Scientist: The target is the bacterial addiction module toxin RelE: MIPKPNFTLIFAPEIIAHLRAIDKKYHNLIRETIAEQLSYTPLEITRNRKPMEQPAPFSATWELRFGSQNCFRVFYEVNTVEQTVLILAIGVKDREILLIGGEEVEL

The starting nanobody is: EVQLVESGGGLVQAGGSLRLSCAASGFTFRFSAMGWYRQAPGKQRVVVASIRSTNITNYANSVKGRFTISRDNAKNTVYLQMNSLKPEDTAVYYCARLPRFAPKGGISWGQGTQVTVSS

Modelled complex:
Amino acid sequence: MIPKPNFTLIFAPEIIAHLRAIDKKYHNLIRETIAEQLSYTPLEITRNRKPMEQPAPFSATWELRFGSQNCFRVFYEVNTVEQTVLILAIGVKDREILLIGGEEVEL
Amino acid sequence: EVQLVESGGGLVQAGGSLRLSCAASGFTFRFSAMGWYRQAPGKQRVVVASIRSTNITNYANSVKGRFTISRDNAKNTVYLQMNSLKPEDTAVYYCARLPRFAPKGGISWGQGTQVTVSS
Repeated sequence: MIPKPNFTLIFAPEIIAHLRAIDKKYHNLIRETIAEQLSYTPLEITRNRKPMEQPAPFSATWELRFGSQNCFRVFYEVNTVEQTVLILAIGVKDREILLIGGEEVEL
Repeated sequence: EVQLVESGGGLVQAGGSLRLSCAASGFTFRFSAMGWYRQAPGKQRVVVASIRSTNITNYANSVKGRFTISRDNAKNTVYLQMNSLKPEDTAVYYCARLPRFAPKGGISWGQGTQVTVSS
């Protein structure tokens, strides 16, 4: 039996604009990584996923890092009662600069 | 256009209670963090309480145990229940939409509602 995902992924409307600012050749990688990494264990700390805020993990906004030189960022929050993951933003980090929707963002 | 409309302010005796409401429109309320701020005369506007899309809350130390923030996503409304009010709680209270991950979107504010607590 193929296991069913534990969490339903829900994308904020702004995600469309965030993806438009990223080269289309990466869109499949981004979508596949989000599905693979966040559908089952979104609250597990791994090399790719960690909470951004204190205290963690239940009260935090989370960050998924992946791609070449860990340049891609996905920011999400988990609702364990509804079993949903709210995908809030997708960005690209170059050195110390985070871009979301093509604009520099300070976290 | 983001619109935030506060109601429920007024004059109350110390020890009393008030419930503030904030009706929100012009954005996807379910995905937004919301907050209540207050500004006393001659002071800076400061955070009182915040609530995330996941219902996780945070409070300023001065109001912990007395104030409760809550939200109703079906009504696009955020509330602040204020109990055991003190004269130092006297301020204009502002509903706020708290942007995350957006450089152009500073905090969006309502018009404010006056809360006056008499001794």

Where is the site?

Colleague: With each chain numbered sequentially, it covers hydrophobic RelE residues such as Ile10, Leu86 and Leu88, the stretch from Met52 to Thr61, the acidic Glu77 and the C-terminal tail. Every structure and binding outcome here is computed, with no measurement behind it. The starting nanobody has no reliable pose. Each variant is compared with the incumbent, the best design so far.

Scientist: Take F31Y in the binder's CDR1, where Phe31's contacts are unknown. Keep or toss, binding-wise?

Colleague: Toss; predicted binding worsens. Tyrosine adds only a hydroxyl, but the pose stays uncertain, so contacts can't explain the loss.

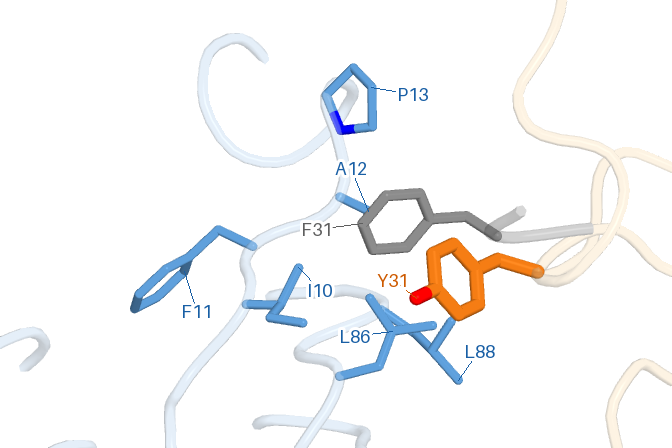
F31Y near RelE Ile10 to Pro13, Leu86 and Leu88, with the old side chain gray, the new one orange and target residues blue. Dashes in these pictures mark polar contacts in a single prediction; the text goes by what most predictions agree on, which may be fewer bonds.

Scientist: Does F31P help or hurt?

Colleague: It hurts in the prediction, again without a settled pose. Proline removes the aromatic ring and constrains the backbone, and either could matter.

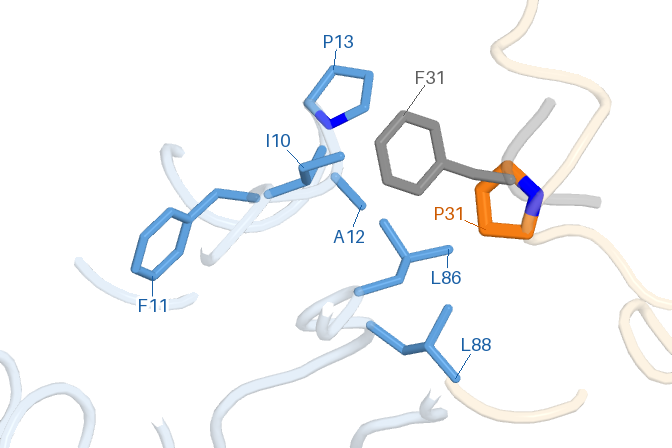
F31P with RelE Ile10 to Pro13, Leu86 and Leu88.

Scientist: Does the F31M variant hold onto the target as well as the incumbent?

Colleague: No, it is expected to hold on less well. Its placement is unresolved, but hydrophobicity alone seems insufficient.

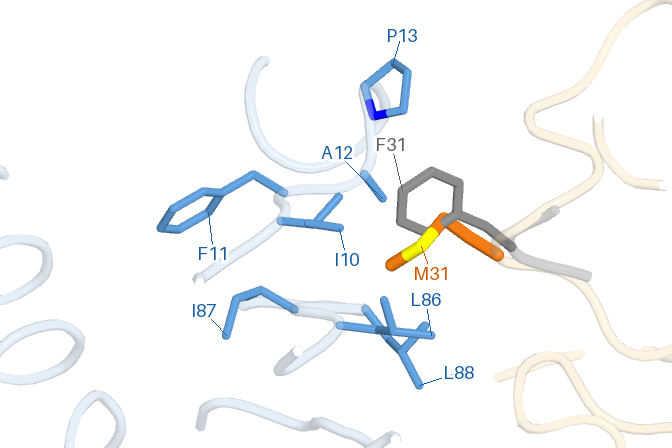
F31M with RelE Ile10 to Pro13 and Leu86 to Leu88.

Scientist: F31V: keep or toss?

Colleague: Toss; modelled binding worsens. No dependable pose emerges, though valine may simply have too little reach.

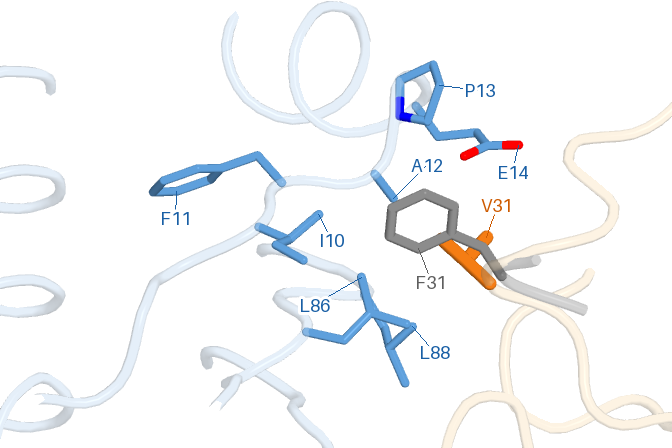
F31V with RelE Ile10 to Glu14, Leu86 and Leu88.

Scientist: Does removing the side chain with F31G help or hurt?

Colleague: It hurts computed binding, and the pose remains unclear. Glycine may both give up surface and loosen the loop.

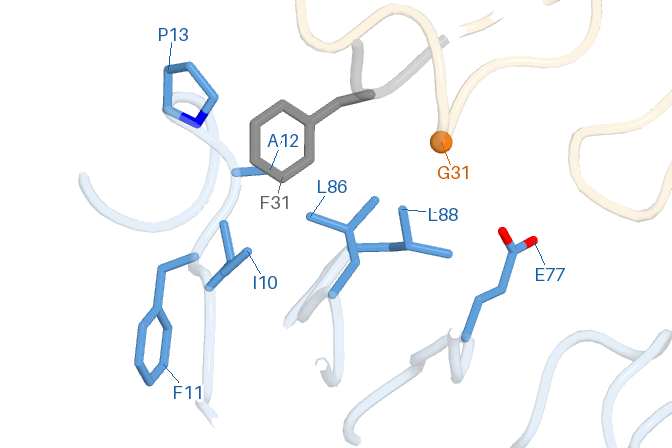
F31G with RelE Ile10 to Pro13, Glu77, Leu86 and Leu88.

Scientist: Does F31I hold on as well as the incumbent?

Colleague: No, its predicted hold is weaker, with no trustworthy contacts. A branched side chain may be a poor stand-in for a flat ring. Phe31 stays.

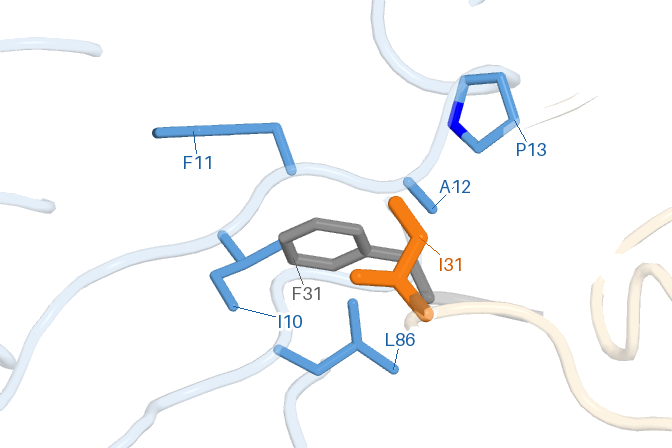
F31I with RelE Ile10 to Pro13 and Leu86, the old binder laid onto the new pose.

Scientist: In CDR3, binder Gly105 has no known partners either. Keep or toss G105D?

Colleague: Either. Predicted binding is about the same with the added charge, and the pose is still undetermined. The incumbent retains glycine.

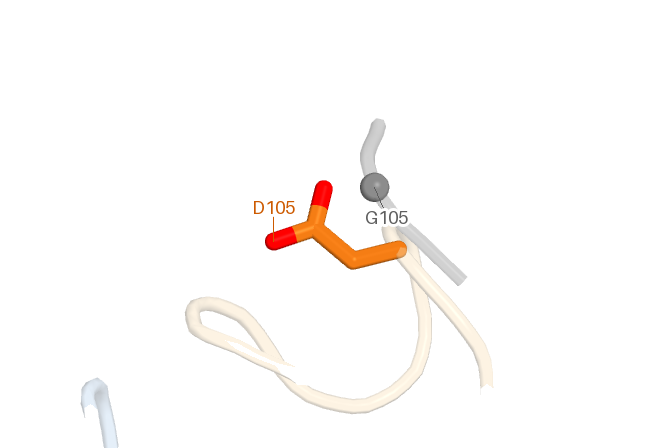
G105D, with no RelE residue close enough to draw.

Scientist: Does K104Q, next door, help or hurt?

Colleague: Neither, as modelled. The pose stays uncertain, and lysine's charge seems to matter little in this background. The start remains the incumbent.

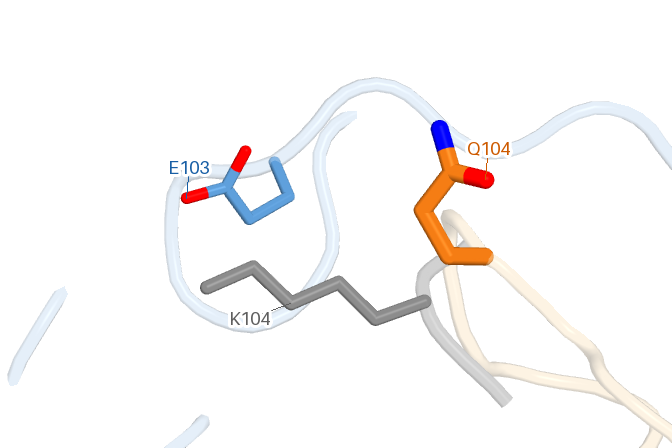
K104Q with RelE Glu103.

Scientist: Binder Pro103 also lacks defined contacts. Does the P103R variant hold on as well?

Colleague: Yes, and it is predicted to hold even better. A credible pose appears, with Arg103 resting against RelE Glu106 in a salt bridge. The charge pairing may help, as may freeing the backbone from proline. This becomes the incumbent.

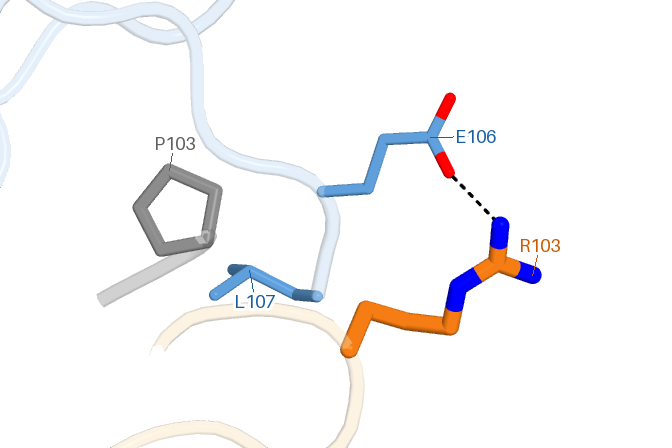
P103R with RelE Glu106 and Leu107, the old binder laid onto the new pose.

Scientist: Now Arg52 in CDR2 touches RelE Ala60 and forms a salt bridge with Glu77. R52Y: keep or toss?

Colleague: Toss; computed binding worsens and the pose becomes unreliable. Tyrosine cannot supply the positive charge, which probably helps orient the binder.

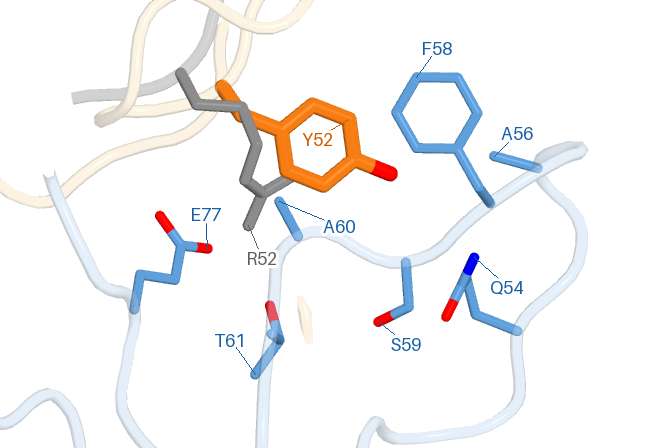
R52Y with RelE Phe58 to Thr61 and Glu77.

Scientist: Thr54, also in CDR2, lies against RelE Glu77, Val78 and Asn79. Does T54A help or hurt?

Colleague: It helps predicted binding. Ala54 keeps those neighbours and adds a backbone hydrogen bond to Glu77, perhaps because a smaller side chain lets the loop approach the strand. Elsewhere, binder Arg103 loses its salt bridge and Lys104 loses contact with RelE Val105. The incumbent is now T54A/P103R.

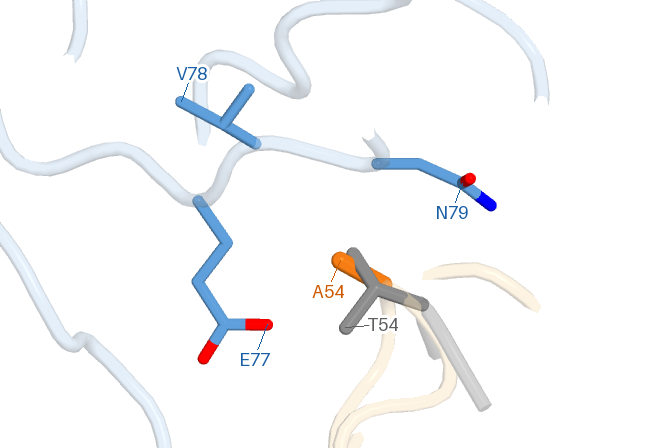
T54A with RelE Glu77, Val78 and Asn79.

Scientist: In this incumbent, binder Phe31 nestles among RelE Ile10, Phe11, Ala12, Pro13, Leu86 and Leu88. Does F31M hold on as well here?

Colleague: No, it is modelled to hold on far less well, and can no longer be placed reliably. That largely nonpolar patch seems to suit a flat, rigid ring without a polar group, which also fits the earlier substitutions.

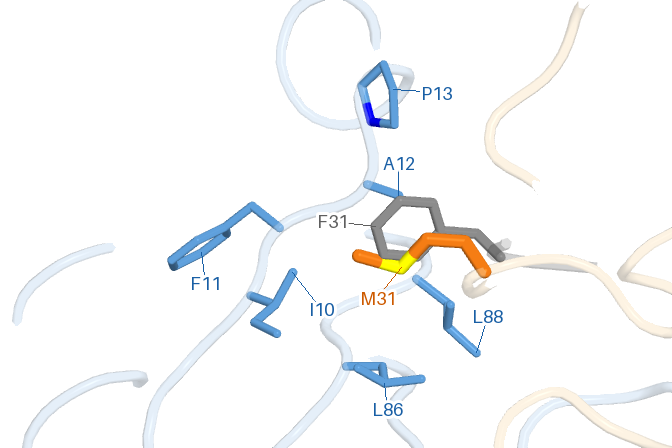
F31M with RelE Ile10 to Pro13, Leu86 and Leu88.

Scientist: Binder Arg103 now only grazes RelE Val105 and Glu106. Keep or toss R103F?

Colleague: Toss; expected binding worsens. Phe103 meets RelE Met52, Val105 and Leu107, but binder Phe101 trades RelE Met52 for Thr61, and binder Ala54 loses RelE Val78. The new ring may compete with Phe101, so extra hydrophobic contact need not be a gain.

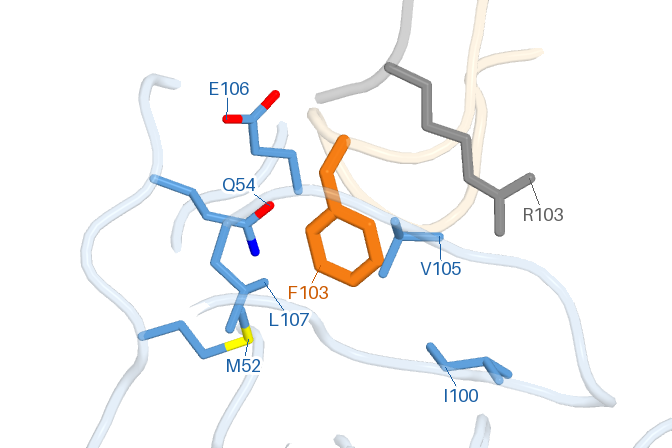
R103F with RelE Met52, Gln54, Ile100 and Val105 to Leu107.

Scientist: Arg100 in CDR3 forms a salt bridge with RelE Glu14 and leans on Leu88. Does R100L help or hurt?

Colleague: It helps greatly in the prediction. Leu100 gives up the bridge but keeps the Leu88 contact, and binder Ala102 gains a backbone hydrogen bond to RelE Gln54. Leucine probably suits its nonpolar neighbour, avoids the cost of stripping water from a charge, and lets the loop settle. R100L joins the incumbent.

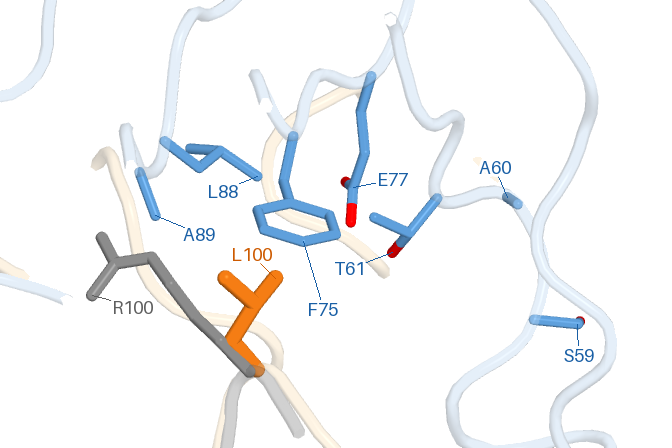
R100L with RelE Thr61, Phe75, Glu77, Leu88 and Ala89.

Scientist: Binder Arg52 now hydrogen-bonds to RelE Thr61 and the Pro57 backbone, lies against Phe58 and pairs with Glu77. Does R52S hold on as well?

Colleague: No, its computed hold is weaker. Ser52 hydrogen-bonds to Glu77, binder Ser53 and Ala54 add backbone bonds to it, and Leu100 reaches RelE Thr61. But binder Ser50, Pro99 and Ala102 lose their links to RelE Pro57, Phe58 and Gln54, respectively. Serine seems too short to tie that stretch to Glu77.

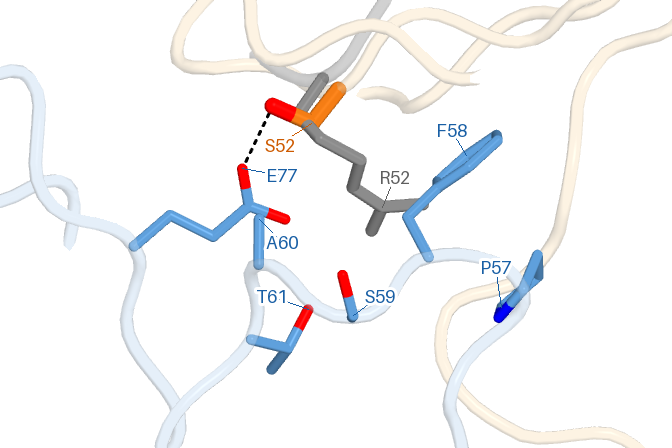
R52S with RelE Pro57 to Thr61 and Glu77.

Scientist: And R52Y, replacing that same arginine network in this incumbent: keep or toss?

Colleague: Toss; predicted binding worsens sharply, leaving no dependable pose. Bulk apparently cannot replace arginine's combination of charge, reach and hydrogen-bond donors.

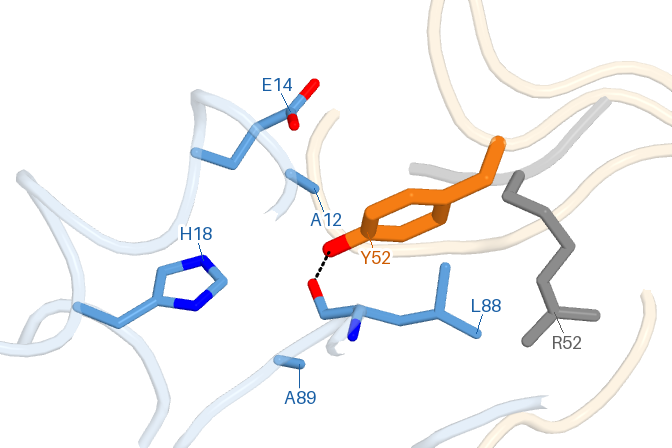
R52Y with RelE Ala12, Glu14, His18, Leu88 and Ala89, the old binder laid onto the new pose.

Scientist: Binder Leu100 sits against RelE Leu88. Does L100Y help or hurt?

Colleague: It hurts modelled binding badly. Tyr100 still touches Leu88, so the contacts don't explain the drop. Perhaps tyrosine, like arginine, is too large or polar for this spot.

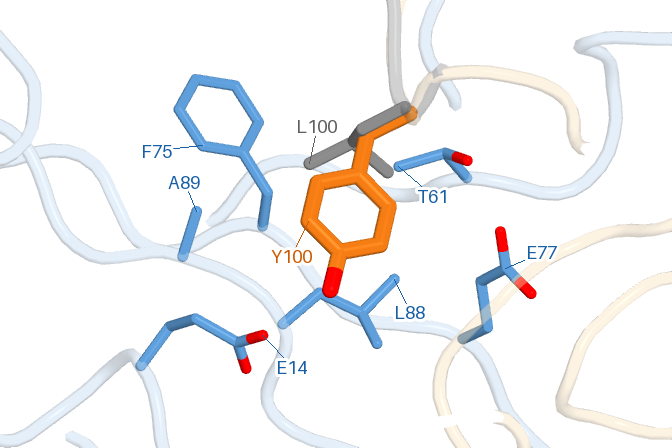
L100Y with RelE Glu14, Thr61, Phe75, Glu77, Leu88 and Ala89.

Scientist: Which design is best overall?

Colleague: T54A/R100L/P103R, with a confidently modelled interface and far better predicted binding than the start: EVQLVESGGGLVQAGGSLRLSCAASGFTFRFSAMGWYRQAPGKQRVVVASIRSANITNYANSVKGRFTISRDNAKNTVYLQMNSLKPEDTAVYYCARLPLFARKGGISWGQGTQVTVSS

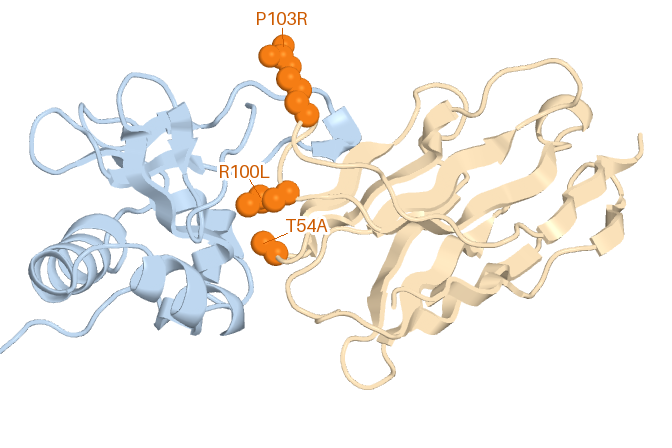
The final complex, with RelE pale blue, the nanobody pale orange and side chains that differ from the start as orange spheres.

Scientist: So what does RelE want from a binder?

Colleague: The predictions favor two binder anchors: Phe31 on the patch around RelE Ile10 and Leu86, and Arg52 linking RelE Glu77 to Pro57 and Thr61. They prefer a small alanine at binder position 54, a nonpolar leucine at 100, and arginine at 103, which ends up against RelE Glu106 and hydrogen-bonded to the Leu107 backbone. Binder Phe101 also meets a hydrophobic cluster including RelE Met52 and Phe75, and binder Leu98 and Pro99 cover RelE Phe58, though no variant tests them.

The predictions argue against replacing either anchor, or putting tyrosine at 100 or phenylalanine at 103. They also suggest judging each salt bridge in its setting: the one to RelE Glu77 appears worth keeping, while the one to Glu14 can go.